The binder covered a mostly helical surface of Cmr5, a CRISPR type III-B/RAMP module-associated protein from Archaeoglobi. On this surface, exposed isoleucine, leucine and tyrosine side chains formed a hydrophobic strip, flanked by charged residues from the helices and neighboring loops.

The target sequence was: MRMFDKFGKACELLKDIPIAKEEKEGEKKEGEVTKSFLRKVYELLYEAEGKEDYILSVGYMVARKKSRHSVEFYKRLKNIVNSLSGDWDKVREDLRGMLEQVIKIGYIRAELGEDVCKKP

The binder, a nanobody of 116 residues, began as: EVQLVESGGGQVETGGSLRLSCQASGSISDFDLVAWFRQRPGKEREFVATIVNILNSETYGSSVKGRFTISRDNAKSTVYLQMNSLKPEDTAVYYCYAGNSYTKSWGQGTQVTVSS

Residues are numbered sequentially along each chain, without an antibody numbering scheme. All structures and effects on binding came from computational prediction, and none was measured.

In the starting complex, binder residues L33, A35, F37, F47, T50 and Y97 surrounded target L112. The binder's CDR2 loop laid V52, I54 and L55 along the helix bearing target I103 and Y107. Binder D32 formed a salt bridge with target K35, and binder K104 formed one with target E111. This design was the first baseline, meaning the best design so far, on which each step was built and against which it was judged.

## Step 1: positions 100 and 102

Mutating N to V at position 100 and Y to L at position 102 greatly weakened predicted binding. Both residues lay in CDR3, where N100 had only grazed target K35 and E111, and Y102 had grazed target E22 and E23. The variant could not be placed reliably on the target. Aliphatic side chains may have suited this charged edge poorly, although such light contacts did not explain so large a loss. The baseline was retained.

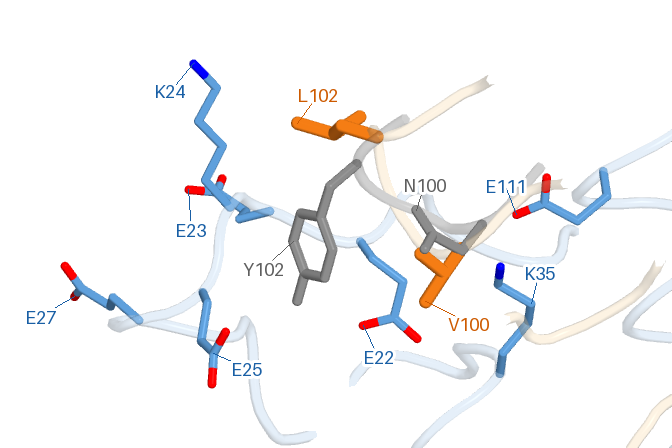
Y to L at position 102 and N to V at position 100 are shown near target E22, E23, K35 and E111, with old side chains gray, new ones orange and target residues blue. Dashes in these pictures mark polar contacts in a single prediction; the text counts only contacts that most of the models share.

## Step 2: positions 100 and 101

Applied to this binder, N to R at position 100 with S to Y at position 101 was predicted to be highly detrimental. S101 in CDR3 had rested against target E22 and hydrogen-bonded to target K35. A tyrosine ring may have been too large for that space, but no dependable complex emerged, and the arginine could also have been responsible. Neither mutation was kept.

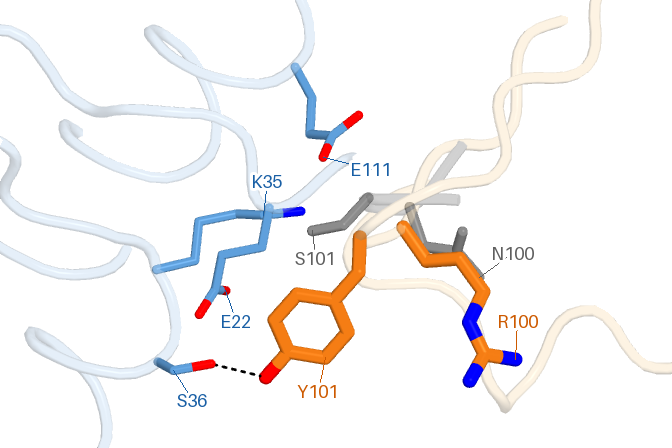
S to Y at position 101 and N to R at position 100 are shown with target E22, K35 and E111.

## Step 3: positions 55 and 101

The variant with L to M at position 55 and S to D at position 101 behaved as an improved binder in the model. In CDR2, methionine preserved leucine's packing against target E100 and I103 and also reached target Y42. In CDR3, aspartate replaced the hydrogen bond to target K35 with a salt bridge, at the price of lying near the like charges of target E22 and E111. Either the wider packing or the new charge pair could have supplied the gain. Both mutations entered the baseline.

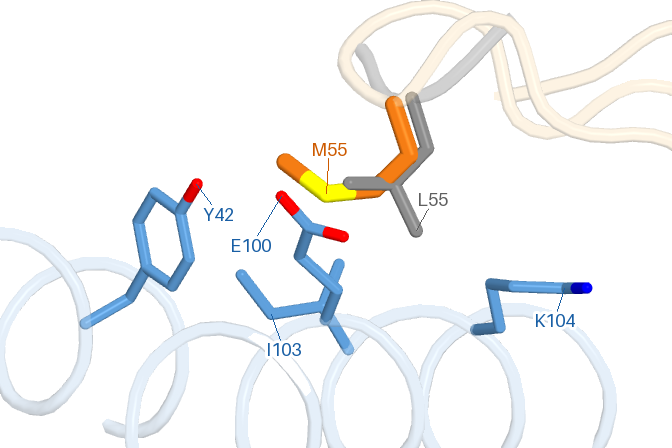
L to M at position 55 is shown with target Y42, E100 and I103.

## Step 4: positions 55 and 100

The modeled complex suggested that M to F at position 55 with N to K at position 100 tightened binding. Phenylalanine met the same target residues as methionine, Y42, E100 and I103, but offered them a broad, rigid ring. Binder K100 made a backbone hydrogen bond to target E111, which asparagine had only brushed.

Other contacts shifted too. Binder D101 gained a backbone hydrogen bond to target E111, and binder Y102 settled against target K21. Binder Y97 lost a hydrogen bond to target E111, and binder E58 lost a backbone hydrogen bond to target K104. The binder's own K104 gave up its salt bridge and now lay near the like charge of target K21. The exchange was evidently favorable overall, and this variant became the baseline.

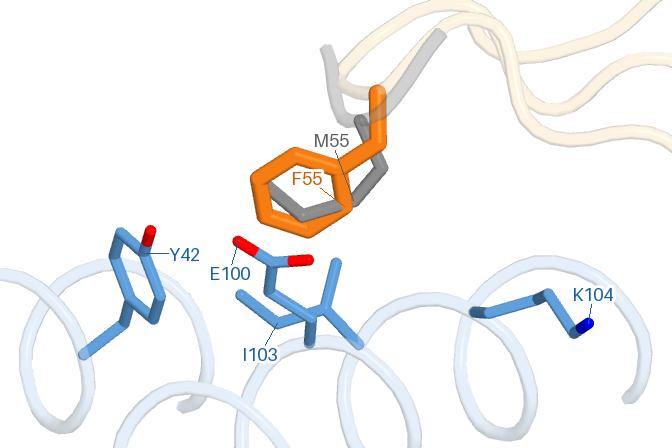
M to F at position 55 is shown with target Y42, E100 and I103.

## Step 5: positions 35 and 55

When A to W at position 35 and F to K at position 55 were modeled, the complex was severely destabilized. The small A35 of CDR1 had touched target L112, and tryptophan probably crowded that site. Lysine, meanwhile, put a charge where a ring had packed against target Y42 and I103. With no trustworthy binding mode and both changes made together, the cause remained open. The baseline stood.

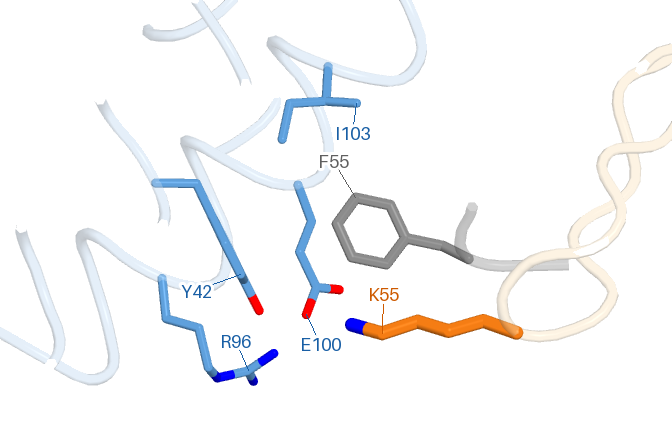
F to K at position 55 is laid onto the earlier design's pose, beside target Y42, R96, E100 and I103.

## Step 6: positions 57 and 97

S to E at position 57 with Y to R at position 97 probably impaired binding, and by a large predicted margin. S57 in CDR2 had made only glancing contact with target K104, whereas Y97 in CDR3 had packed against target L112 and hydrogen-bonded to the backbone of target E111. Loss of that aromatic wall was a plausible reason why the variant found no clear placement, although the glutamate was not tested alone. Both mutations were discarded.

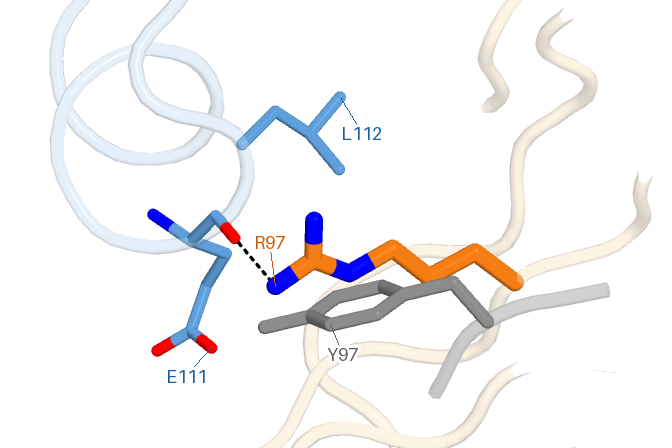
Y to R at position 97 is shown with target E111 and L112.

## Step 7: positions 35 and 52

Mutating A to W at position 35 and V to E at position 52 sharply weakened computed binding. V52 had lain against target Y107 and I108, where a carboxylate would be costly to bury. Tryptophan again replaced the alanine beside target L112, and again no convincing complex formed. The repetition cast suspicion on bulk at position 35 without isolating it. The baseline was unchanged.

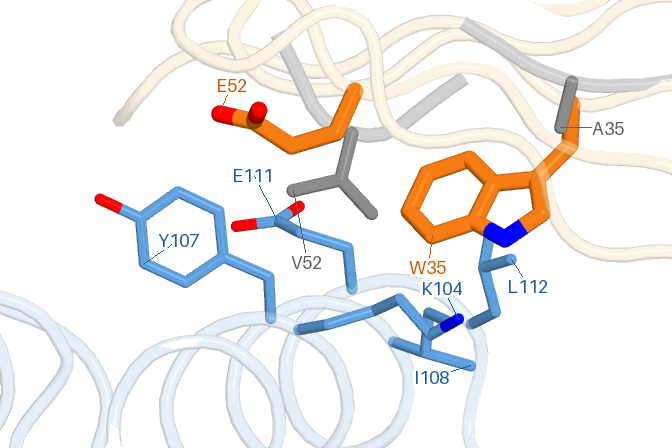
V to E at position 52 and A to W at position 35 are laid onto the earlier design's pose, near target Y107, I108 and L112.

## Step 8: positions 57 and 101

S to T at position 57 with D to N at position 101 was predicted to be roughly neutral for binding. Threonine, like serine, scarcely reached target K104. Asparagine kept aspartate's backbone-mediated hydrogen bonds with target K21, E22 and E111, while the salt bridge to target K35 became a hydrogen bond. Removing the charge also ended the repulsion from target E111, so the two effects may have canceled. The baseline kept S57 and D101.

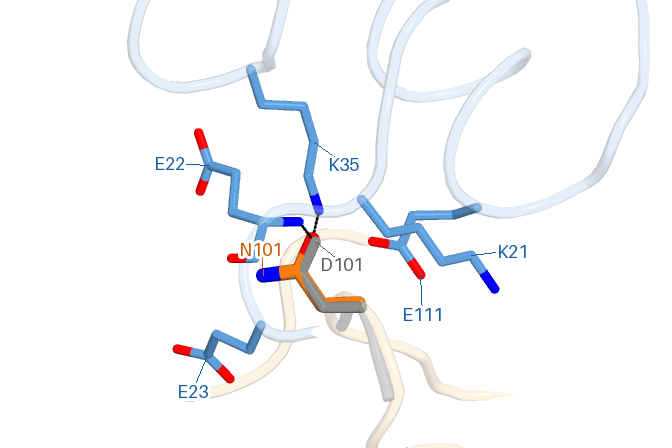
D to N at position 101 is shown with target K21, E22, K35 and E111.

## Step 9: positions 54 and 100

The variant with I to F at position 54 and K to N at position 100 behaved as a compromised binder in the prediction. Phenylalanine added target Y42 to isoleucine's contacts with target R39, I103 and Y107. With asparagine restored, much of the shift seen in step 4 reversed. Binder Y97 and K104 regained their bonds to target E111, but positions 100 and 101 lost their backbone hydrogen bonds to it, and Y102 left target K21. This suggested that K100 supported the more favorable CDR3 arrangement, though a cost from F54 could not be excluded. The variant was set aside.

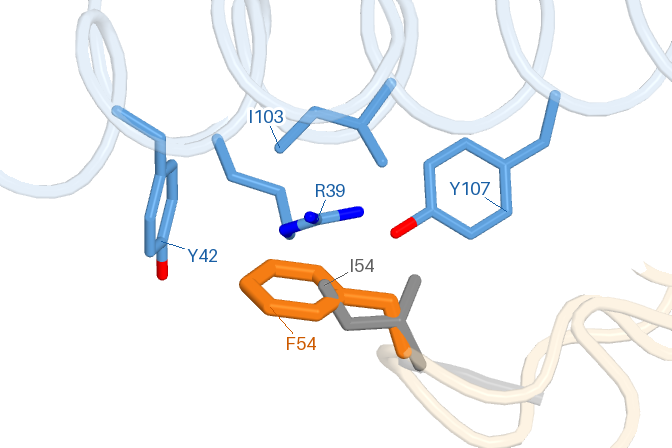
I to F at position 54 is shown with target R39, Y42, I103 and Y107.

## Step 10: positions 50 and 52

Modeling suggested that T to G at position 50 with V to L at position 52 loosened binding drastically. In CDR2, T50 had spanned target I108 and L112, and V52 had contacted target Y107 and I108. The variant had no well-defined position on the target. Glycine removed a packing side chain and may have made the backbone too flexible, while leucine added bulk, but this step could not separate the two. The baseline was retained.

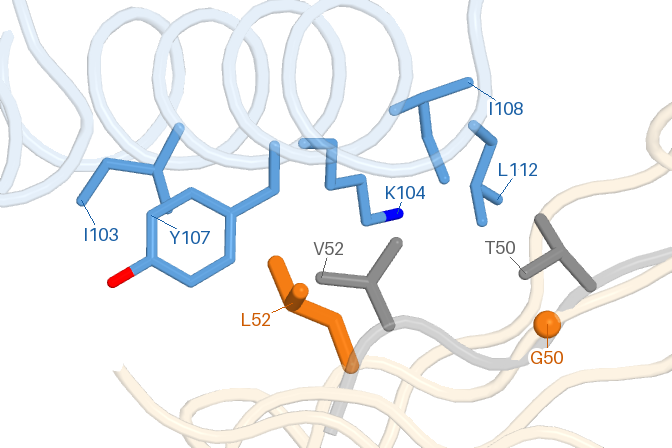
V to L at position 52 and T to G at position 50 are shown with target K104, Y107, I108 and L112.

## Step 11: positions 99 and 102

When G to K at position 99 and Y to F at position 102 were modeled, the complex was strongly destabilized. G99 had skimmed target E111, and Y102 had leaned on target K21. Glycine permits tight turns, so a lysine might have distorted CDR3, whereas phenylalanine removed only a hydroxyl. No reliable structure was available to check this inference, and neither mutation was carried forward.

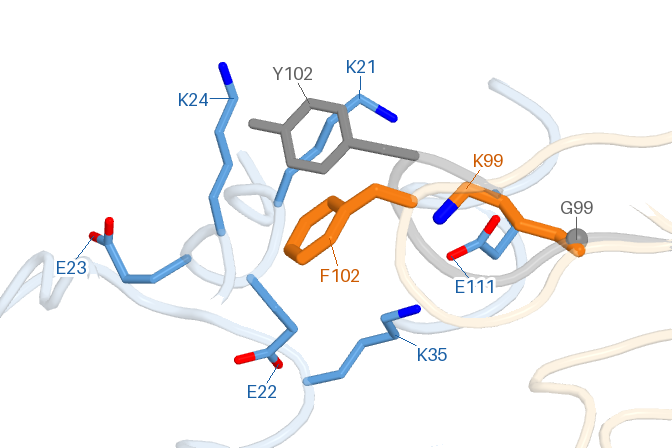
Y to F at position 102 and G to K at position 99 are laid onto the earlier design's pose, near target K21, E22, K35 and E111.

## Step 12: positions 32 and 52

D to W at position 32 with V to W at position 52 was expected to impair binding severely. D32 in CDR1 had paired with target K35 and, like V52, had touched target Y107. The mutations removed that salt bridge and directed two very large rings toward the same tyrosine. Lost charge pairing, crowding or both could have explained why the binder no longer docked convincingly. The baseline stood.

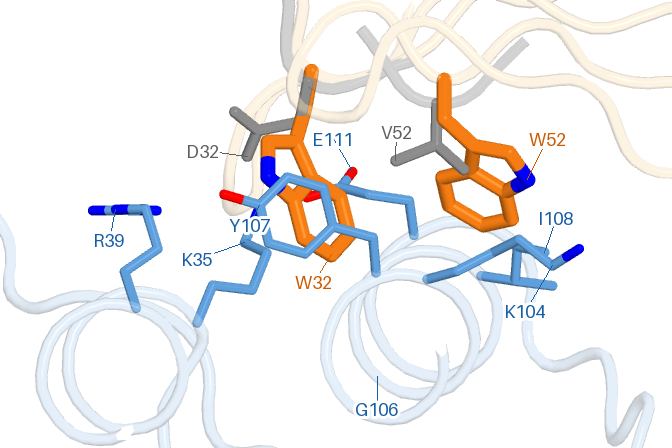
D to W at position 32 and V to W at position 52 are laid onto the earlier design's pose, beside target K35, Y107 and I108.

## Step 13: positions 32 and 102

Mutating D to V at position 32 and Y to N at position 102 greatly weakened predicted binding. Valine was close to aspartate in size but could not pair with target K35, and asparagine lacked the ring that had rested on target K21. The binding mode became uncertain even without added bulk, which hinted that the charge, the ring or both mattered. Both mutations were dropped.

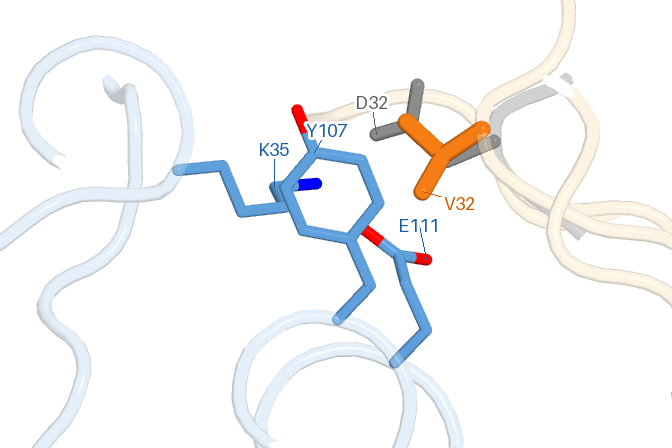
D to V at position 32 is shown with target K35, Y107 and E111.

## Step 14: positions 33 and 58

Applied to the baseline, L to F at position 33 with E to D at position 58 was predicted to be very damaging to binding. L33 in CDR1 had fitted against target E111 and L112, while E58 in CDR2 had hardly met target K104. The variant gave no credible complex. An oversized ring beside target L112 seemed the likelier cause, though the shorter acid may have contributed. The baseline was unchanged.

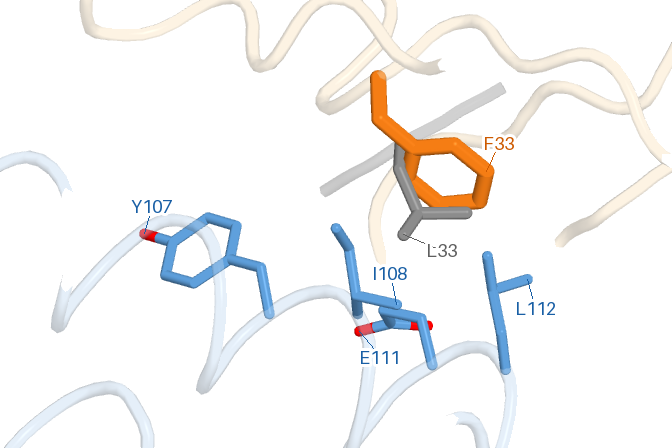
L to F at position 33 is shown with target Y107, I108, E111 and L112.

## Step 15: positions 30 and 104

The variant with D to S at position 30 and K to Q at position 104 behaved as a better binder in the model. Position 30 in CDR1 made no lasting contact with the target before or after. Binder K104 in CDR3, without its salt bridge since step 4, had been left near target K21, which the neutral glutamine touched only lightly. Relief of that repulsion was the simplest explanation, although an indirect effect of S30 remained possible. Both mutations joined the baseline.

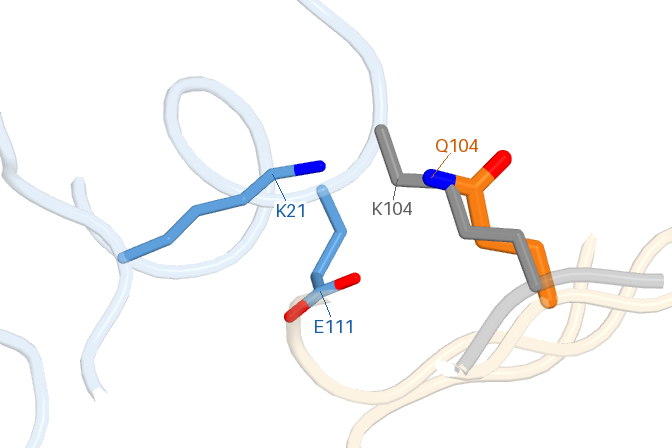
K to Q at binder position 104 is shown with target K21 and E111.

## Step 16: positions 32 and 97

The prediction suggested that D to H at position 32 with Y to N at position 97 made binding far looser. Histidine lacked the negative charge that had paired with target K35, and asparagine was probably too small to cover target L112 as tyrosine had. As in every earlier change at either position, the binder could not be positioned with confidence. Neither mutation was kept.

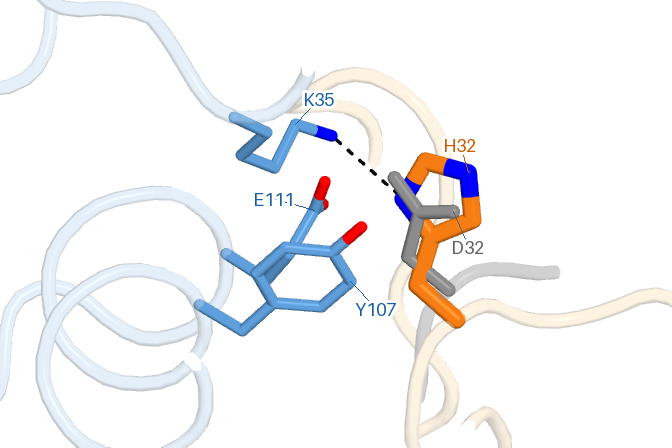
D to H at position 32 is shown with target K35, Y107 and E111.

## Step 17: positions 52 and 102

When V to L at position 52 and Y to F at position 102 were modeled, the complex was stabilized. Leucine kept valine's contacts with target K104 and Y107 but lost target I108. Phenylalanine stayed on target K21 and exchanged target E23 and K24 for E22. These shifts did not clearly explain the gain, but the variant became the baseline.

Both mutations had appeared in unfavorable pairs, in steps 10 and 11. Their success here pointed to glycine at position 50 and lysine at position 99 as the likely causes of those losses, with the caveat that the baseline had since changed.

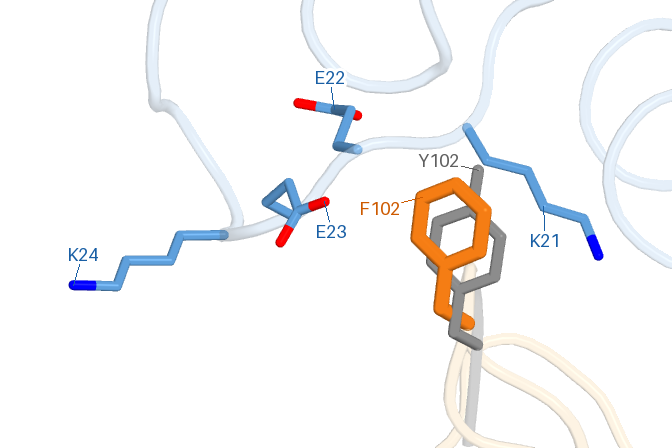
Y to F at position 102 is shown with target K21, E22, E23 and K24.

## The resulting design

The best design overall came from step 17: EVQLVESGGGQVETGGSLRLSCQASGSISSFDLVAWFRQRPGKEREFVATILNIFNSETYGSSVKGRFTISRDNAKSTVYLQMNSLKPEDTAVYYCYAGKDFTQSWGQGTQVTVSS

It differed from the start by S30, L52, F55, K100, D101, F102 and Q104. Its predicted binding was far better, and its interface was modeled with moderate confidence.

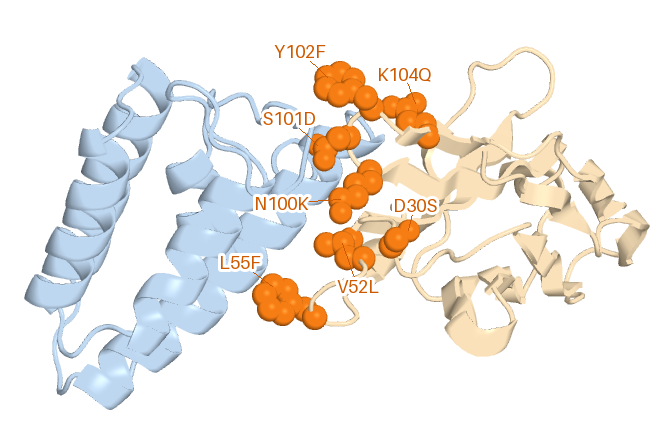
The whole final complex is shown with the target pale blue, the binder pale orange and the side chains that differ from the start as orange spheres.

Because mutations came in pairs, preferences at single positions remained inferences. The predictions favored keeping the close enclosure of target L112 by binder L33, A35, F37, F47, T50 and Y97. Along the adjoining helical surface, they favored medium aliphatic side chains at binder positions 52 and 54 and a large hydrophobic one, such as phenylalanine, at 55. At the charged edge, they favored aspartate at 32 and aspartate or asparagine at 101 to engage target K35, together with glycine at 99, lysine at 100, an aromatic ring at 102 and a neutral residue at 104 near target K21.

The changes to avoid, by the same predictions, were added bulk at binder positions 33 and 35, loss of the packing side chains at 50 and 97, charge at 52 or 55, tryptophan at 52, and removal of the acid at 32.